Side-chain substitutions in a nanobody against a KaiB domain-containing protein

The starting design is a 117-residue nanobody, modelled against a helix and a neighbouring strand of a bacterial KaiB domain-containing protein.

Target sequence: MATYALKLYVTGQTPRSERAIANLQMLCENQLQGQYQLIIVDVLEFPGLAEEEKIIATPTLIKELPPPLRRIIGDLSDSTEVLSGLDIHRFGPSVPGNLADRPQGDA

Starting design: QLQLVESGGGLVQAGGSLRLSCTASGSVQIMGWFRQGPGKEREFVAVIMWNDGNTYYVDSVKGRFTISRDNAKNTLYLQMNSLKSEDTAVYYCAAIRYIRPSYIQYWGKGTRVTVSS

Modelled complex:
Amino acid sequence: MATYALKLYVTGQTPRSERAIANLQMLCENQLQGQYQLIIVDVLEFPGLAEEEKIIATPTLIKELPPPLRRIIGDLSDSTEVLSGLDIHRFGPSVPGNLADRPQGDA
Amino acid sequence: QLQLVESGGGLVQAGGSLRLSCTASGSVQIMGWFRQGPGKEREFVAVIMWNDGNTYYVDSVKGRFTISRDNAKNTLYLQMNSLKSEDTAVYYCAAIRYIRPSYIQYWGKGTRVTVSS
């Protein structure tokens, strides 16, 4: 049973950060079926960490395990692109909705 | 430690309606509903961004389910209409809370929904 070690770097408590987080949670539950460990870090709280980890933009998602290490920059709204970019070849049911710049309001 | 308390599950006939509730014990940035049907893995149902109210749904529930929030009561709702037997599941409330310097995921214990034909 593979467990994916994922780390998401965001900048501040912003709608952009929170959309990326929601996209990631949906992707992980739909595609990885609970077989993941996810750490989500706000780089504003650790200014040196972005430099040490070579984070040049946020959101940045890193798969640390299993090898190889892979990185994706963006809002994570396209689950196929994210899985492909992280070298993860498991696809489940369609991931709902794009959260980027098209909110669907409350109704 | 954030606590999530779900309620509103029960037995209902196909075509019927139920409303689930989930009250959070503290601030949240994202809340949503996931479900796990008999013999199935957990799957996404709906999510709401707490501050701006924007929502997303899995395709199979669009038009039938409505996620909403009451900020004053710190409570998440899922209005489920036109229920089908395939909606039978344990429904889990989920939240993401910012605790500097990280966002932390929390899960409720679940509330059971059974849709009889």
């Amino acid at each position: 049973m593979a467990t994916y070690a994922l780390k998401l770097y965001v900048t501040g408590q912003t709608p952009r950060s929170e959309r990326a987080i929601a996209n990631l949670q949906m992707l992980c539950e739909n595609q990885l079926q609970g077989q993941y460990q996810l750490i989500i870090v706000d780089v504003l709280e650790f200014p040196g960490l972005a430099e040490e980890e070579k984070i040049i933009a946020t959101p940045t998602l890193i798969k640390e395990l299993p090898p190889p290490l892979r990185r994706i920059i963006g809002d994570l709204s396209d689950s196929t692109e994210v899985l492909s970019g992280l070298d993860i070849h498991r696809f489940g049911p369609s991931v709902p909705g794009n959260l980027a710049d098209r909110p669907q309001g409350d109704a | 430690q954030l606590q999530l308390v779900e309620s509103g599950g029960g037995l209902v006939q196909a075509g019927g309606s139920l409303r689930l509730s989930c009250t959070a014990s503290g601030s949240v940035q994202i809340m949503g509903w996931f479900r796990q049907g008999p013999g199935k893995e957990r799957e996404f149902v709906a999510v709401i961004m707490w501050n701006d109210g924007n929502t997303y749904y899995v395709d199979s529930v669009k038009g039938r389910f409505t996620i909403s929030r009451d900020n004053a009561k710190n409570t998440l709702y899922l209005q489920m209409n036109s229920l089908k037997s395939e909606d039978t599941a344990v429904y889990y409330c989920a939240a993401i809370r910012y605790i500097r310097p990280s966002y932390i995921q929390y899960w409720g214990k679940g509330t059971r929904v059974t849709v009889s034909s």

Residues are numbered sequentially along each chain, without an antibody numbering scheme. The binder's Ile30, Phe34, Phe44, Met49 and Ile96 lie along the target helix, between Glu18 and Asn30. The binder's third hypervariable loop, CDR3, meets the target strand at Ile40 and Asp42. All structures here are predicted, and every effect on binding is a computed judgement of the modelled interface rather than a measurement. Each trial makes one substitution in the parent sequence, meaning the best design so far, and is compared with it.

Trial 1. The binder's Ile96 rests against Ile21 and Gln25 on the target helix. What does tryptophan in place of Ile96 do? Result: Predicted binding is reduced, and isoleucine stays. The variant has no reliable bound arrangement from which to read contacts. The indole ring is probably too bulky for a space that suits a compact aliphatic side chain.

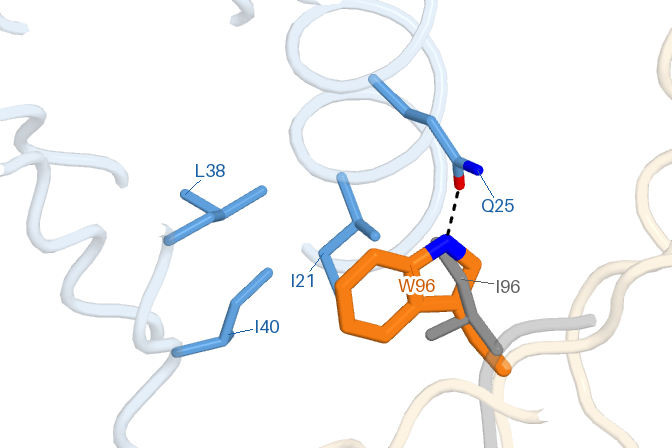
Tryptophan (orange) in place of Ile96 (gray), with the target's Ile21, Gln25, Leu38 and Ile40 in blue. The close-ups each come from a single predicted structure, whose polar contacts are dashed; the description keeps to bonds found in a majority of the models.

Trial 2. In CDR3, Ser102 forms a hydrogen bond to the backbone of the target's Ile40. How does proline in place of Ser102 fare? Result: Predicted affinity falls sharply, and serine is kept. The binder can no longer be placed with confidence. Proline removes the hydroxyl, but the likelier problem is its ring, which restricts the backbone just where the loop pairs with the target strand.

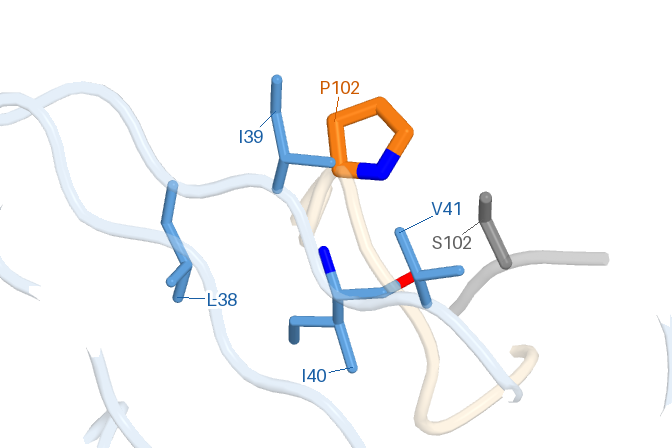
Proline in place of Ser102, overlaid on the parent's pose beside the target's Leu38, Ile39, Ile40 and Val41.

Trial 3. The binder's Tyr98 lies against the target's Gln13 and Asp42 and forms a hydrogen bond with the latter. What follows from leucine in place of Tyr98? Result: Computed binding goes down steeply, so the parent sequence stands. No dependable complex emerges. Leucine is hydrophobic but has neither a flat ring nor a hydroxyl, and it is probably a poor match for this polar patch.

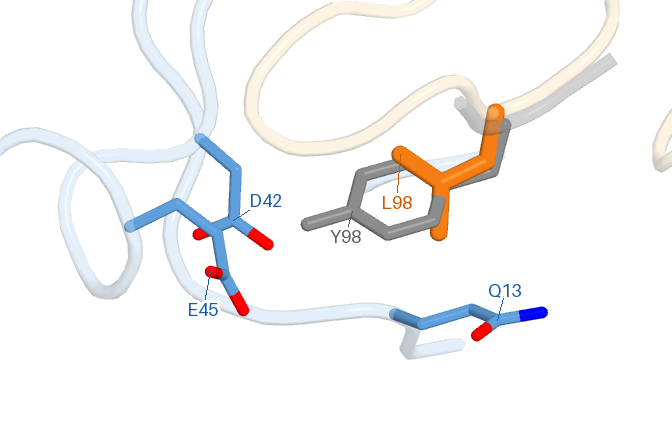
Leucine in place of Tyr98, near the target's Gln13, Asp42 and Glu45.

Trial 4. At the same contact with the target's Gln13 and Asp42, what is the effect of histidine in place of Tyr98? Result: Predicted binding is greatly reduced, and tyrosine remains. The binder's position is again uncertain. Histidine is aromatic and can donate a hydrogen bond, but it is shorter than tyrosine. Taken with leucine, it suggests that the site needs a donor with enough reach to meet Asp42.

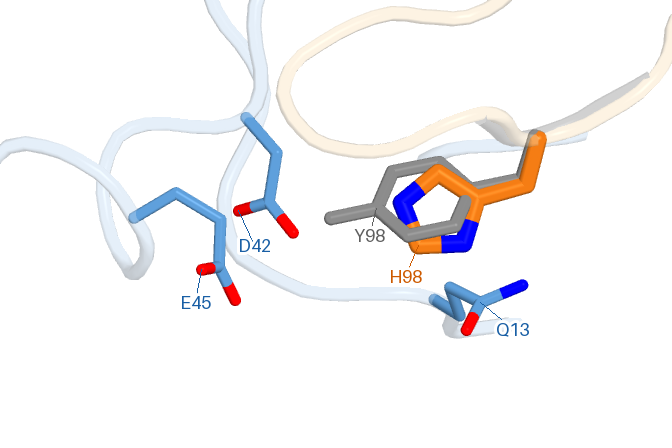
Histidine in place of Tyr98, overlaid on the parent's pose with the target's Gln13, Asp42 and Glu45.

Trial 5. The binder's Gln29 leans on Glu18, near the start of the target helix. What happens with asparagine in place of Gln29? Result: Predicted affinity rises, and Asn29 enters the parent sequence. It keeps the contact with Glu18 and adds hydrogen bonds to the target's Gln13 and Glu18. The binder's Tyr103 also comes against Gln13. Shortening the side chain by one methylene appears to put the amide where both partners can use it.

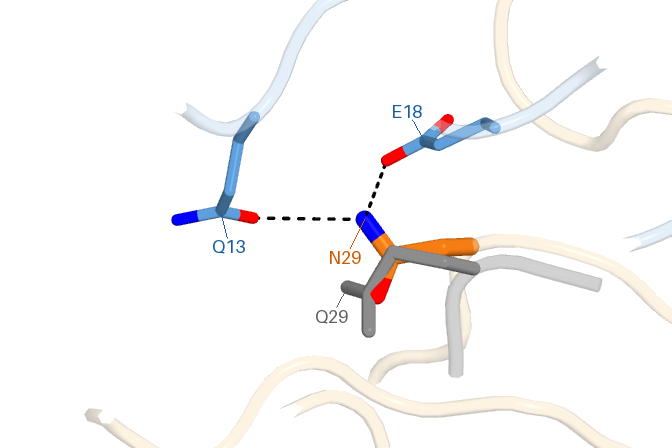
Asparagine in place of Gln29, beside the target's Gln13 and Glu18.

Trial 6. The binder's Pro101 makes a backbone-to-backbone hydrogen bond with the target's Asp42, while its ring touches Glu45 and Phe46 in the adjoining target loop. How does glycine in place of Pro101 compare? Result: Computed binding goes up by a large margin, and Gly101 is carried forward. The backbone bond survives, but the ring's contacts disappear. The binder's Asn54, Tyr56 and Arg100 also stop packing against the target's Pro103, Leu99 and Glu45, respectively. These losses do not explain the gain. Glycine may let the loop meet the strand with less strain.

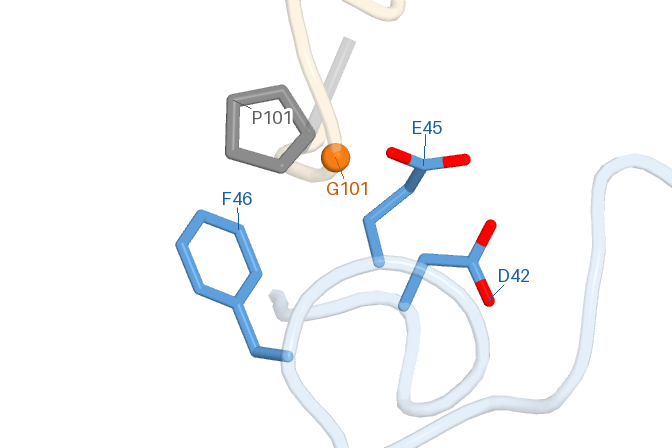
Glycine in place of Pro101, with the target's Asp42, Glu45 and Phe46.

Trial 7. The binder's Asn29 now has hydrogen bonds to the target's Gln13 and Glu18. What does isoleucine in place of Asn29 bring? Result: There is a large fall in predicted affinity, and asparagine stays. The modelled complex is too uncertain to interpret. An isoleucine side chain cannot form hydrogen bonds, so it presumably leaves these polar groups facing hydrocarbon.

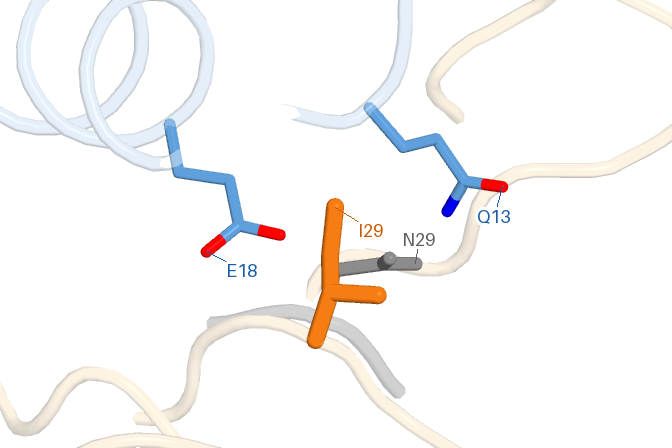
Isoleucine in place of Asn29, near the target's Gln13 and Glu18.

Trial 8. The binder's Gly101 meets the target's Asp42 through its backbone alone. What is the effect of isoleucine in place of Gly101? Result: Predicted binding is much reduced, and glycine is retained. No convincing placement of the binder is found. Isoleucine branches right beside the backbone, which may prevent the loop from taking the shape needed to pair with Asp42.

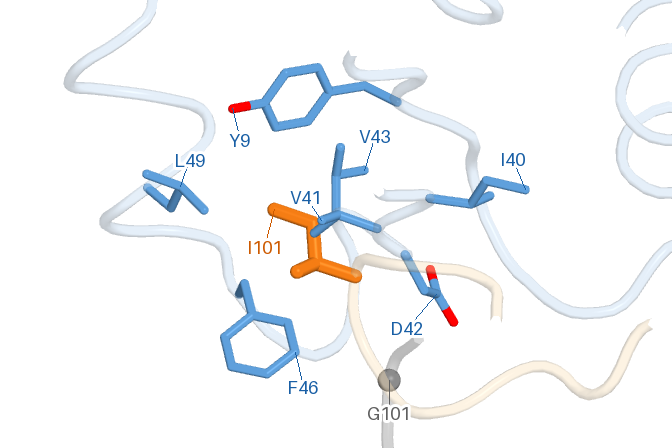
Isoleucine in place of Gly101, overlaid on the parent's pose among target residues including Val41, Asp42, Val43 and Phe46.

Trial 9. The amide of the binder's Asn29 bonds to the target's Gln13 and Glu18. How does aspartate in place of Asn29 fare? Result: Computed binding goes down sharply, leaving the parent sequence as it is. The hydrogen bonds are lost, and Asp29 sits close to Glu18, which is also negative. Aspartate has nearly the shape of asparagine, so charge repulsion and the missing amide donor are the likely causes.

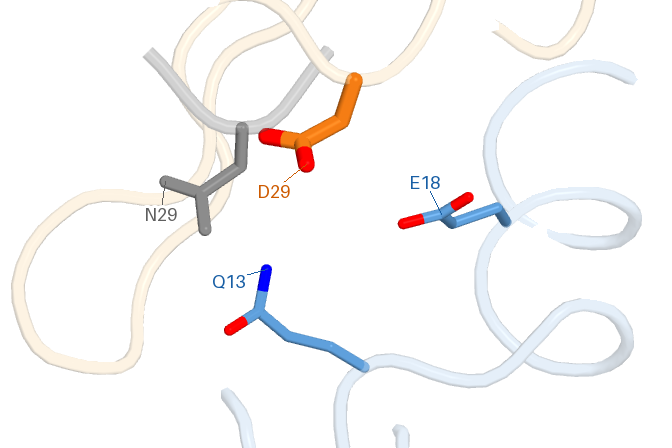
Aspartate in place of Asn29, with the target's Gln13 and Glu18.

Trial 10. The binder's Gly101 pairs with the backbone of the target's Asp42. What happens with glutamate in place of Gly101? Result: Predicted affinity falls a long way, and the substitution is dropped. The variant has no trustworthy bound position. Glutamate lacks glycine's backbone freedom, and its charge may be a further burden near the target's Asp42 and Glu45.

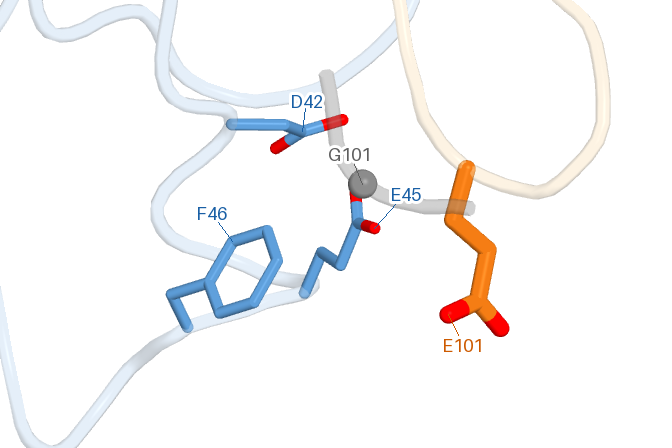
Glutamate in place of Gly101, beside the target's Asp42, Glu45 and Phe46.

Trial 11. The binder's Asn29 lies against the target's Glu18, bonding to it and to Gln13. What follows from threonine in place of Asn29? Result: Predicted binding is strongly reduced, so Asn29 remains. Thr29 touches Glu18 but forms neither hydrogen bond. The binder's Tyr103 loses both its bond and its packing with Glu18, and bonds instead to the backbone of the target's Gly12. The binder's Met49 leaves the target's Ala22, while its Phe34 gains contact with the target's Met26. Polarity alone seems insufficient, probably because threonine's short, branched side chain cannot reproduce the reach of the amide.

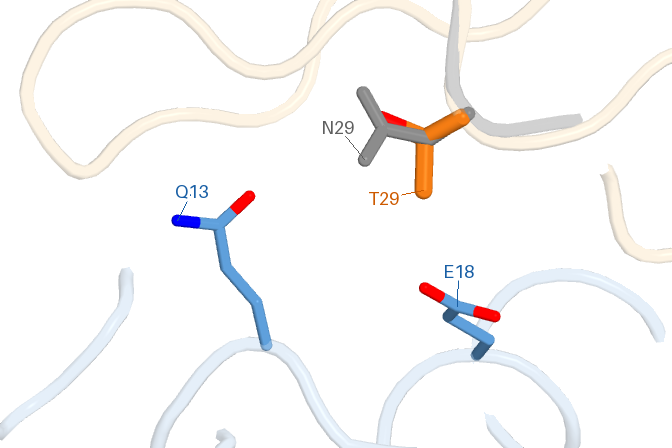
Threonine in place of Asn29, next to the target's Gln13 and Glu18.

Trial 12. The binder's Gly101 offers no side chain, only its backbone bond to the target's Asp42. What does tyrosine in place of Gly101 do? Result: Computed binding goes down heavily, and glycine stays. The prediction does not settle on a reliable complex. Although the target's Phe46 is a possible aromatic partner, the loop probably cannot hold so large a residue and keep its shape.

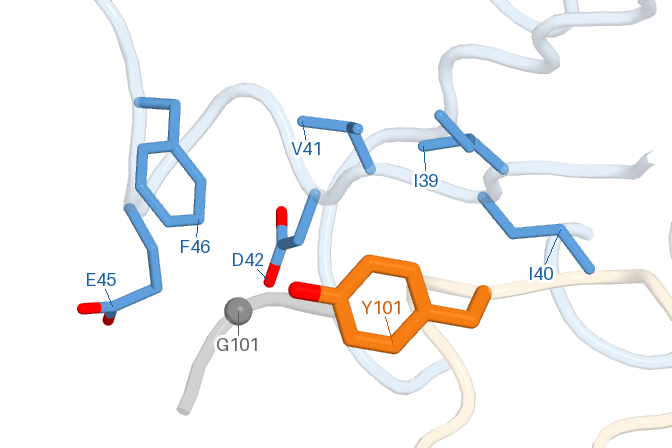
Tyrosine in place of Gly101, overlaid on the parent's pose near the target's Val41, Asp42, Glu45 and Phe46.

Trial 13. In the parent sequence, Gln105 forms a hydrogen bond with Tyr36 on the target strand. How does arginine in place of Gln105 compare? Result: Predicted affinity falls steeply, and glutamine is kept. Arg105 still bonds to Tyr36, packs against it as well, and forms a salt bridge with the target's Glu29. These apparently favorable contacts do not account for the outcome, which shows that an added salt bridge need not improve a prediction.

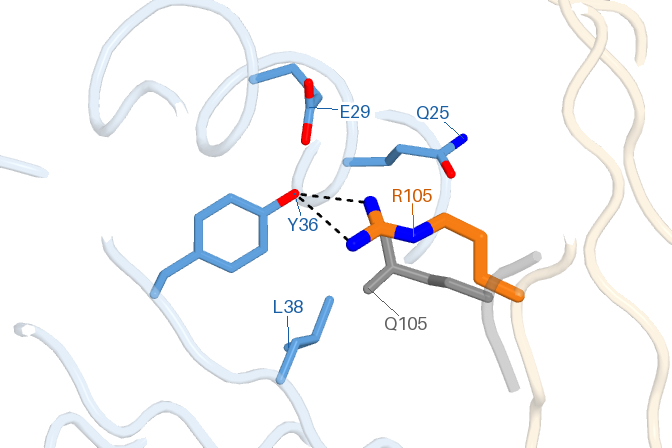
Arginine in place of Gln105, with the target's Gln25, Glu29, Tyr36 and Leu38.

Trial 14. In the current parent sequence, Ser102 only grazes the target's Ile40 and Phe46. What is the effect of leucine in place of Ser102? Result: Predicted binding is improved, and Leu102 is carried forward. It settles against the target's Val41 and Phe46. Leucine probably covers a hydrophobic patch that serine leaves exposed, without the backbone restriction that proline imposes here.

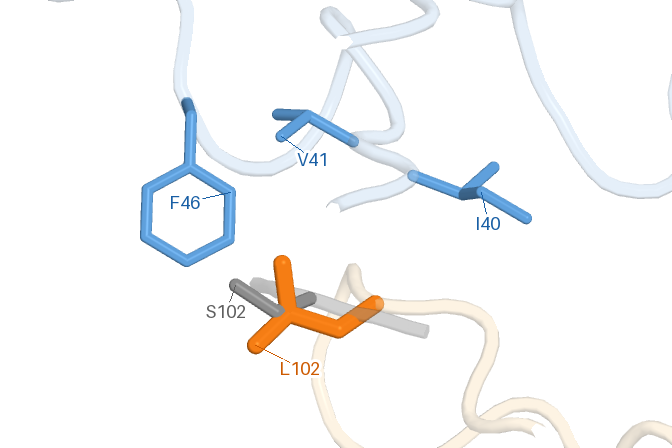
Leucine in place of Ser102, beside the target's Ile40, Val41 and Phe46.

Trial 15. Now next to Leu102, the binder's Gly101 still bonds to the backbone of the target's Asp42. What happens with valine in place of Gly101? Result: Computed binding goes far down, and the parent sequence stands. The binder's placement becomes unreliable. Even this modest side chain behaves like isoleucine, glutamate and tyrosine, suggesting that backbone shape or lack of room matters more here than side-chain chemistry.

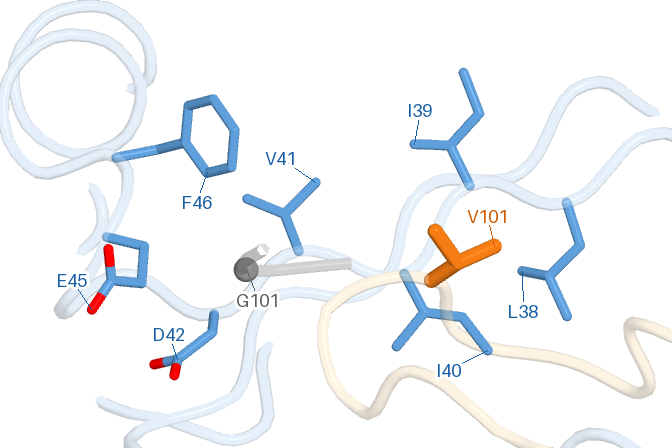
Valine in place of Gly101, overlaid on the parent's pose with the target's Ile40, Val41, Asp42, Glu45 and Phe46.

Trial 16. The binder's Asp52 makes only glancing contact with Pro15 at the start of the target helix. How does leucine in place of Asp52 fare? Result: Predicted binding is greatly reduced, and aspartate remains. Leu52 packs against Pro15, but the binder's Asn29 and Tyr103 both lose their hydrogen bonds to the target's Glu18. As in trial 11, the binder's Met49 parts from Ala22, its Phe34 reaches Met26, and its Tyr103 bonds to the backbone of Gly12. The new hydrophobic contact may shift the binder enough to disrupt the more valuable bonds around Glu18.

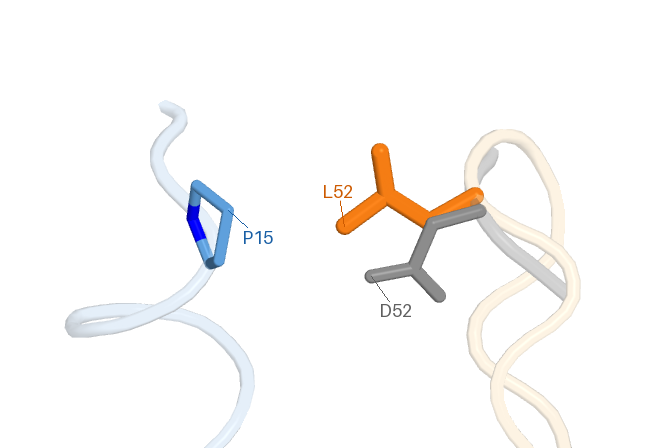
Leucine in place of Asp52, near the target's Pro15.

The best design of the series has asparagine in place of Gln29, glycine in place of Pro101 and leucine in place of Ser102. Its predicted binding is greatly improved over the start, and its interface is modelled with confidence.

Final design: QLQLVESGGGLVQAGGSLRLSCTASGSVNIMGWFRQGPGKEREFVAVIMWNDGNTYYVDSVKGRFTISRDNAKNTLYLQMNSLKSEDTAVYYCAAIRYIRGLYIQYWGKGTRVTVSS

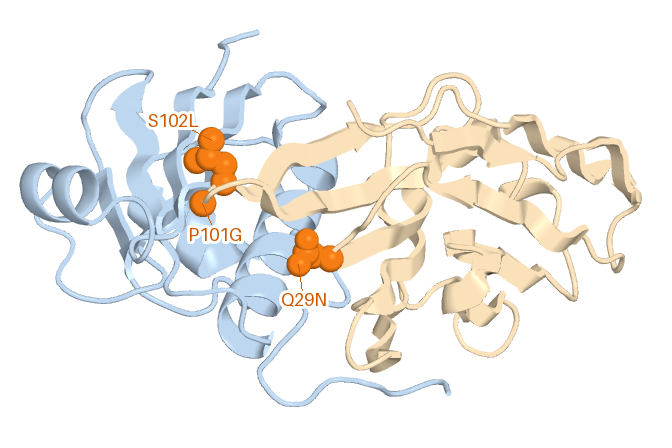
The whole final complex, with the target in pale blue, the binder in pale orange and the side chains that differ from the start as orange spheres.

Along the target helix, the predictions favor a binder that combines hydrophobic packing with well-placed hydrogen bond donors. The binder's Ile30, Phe34, Phe44, Met49, Ile96 and Trp107 supply the packing. Of these only position 96 is varied, and isoleucine is preferred there to tryptophan. The target's Glu18 takes hydrogen bonds from the binder's Asn29 and Tyr103. Position 29 does best with a short, neutral amide, ahead of a longer amide, an acid or a branched side chain.

Along the target strand, the predictions favor backbone pairing from binder positions 101 and 103 to Asp42 and Ile40. The preferred binder residues in this stretch are tyrosine at 98 to reach Asp42, glycine at 101, leucine at 102 to cover Val41 and Phe46, and glutamine rather than arginine at 105 beside Tyr36. The predictions argue against proline at 102, any of the tested side chains at 101, negative charge at 29, and extra packing, such as leucine at 52, that comes at the cost of the hydrogen bonds to the target's Glu18.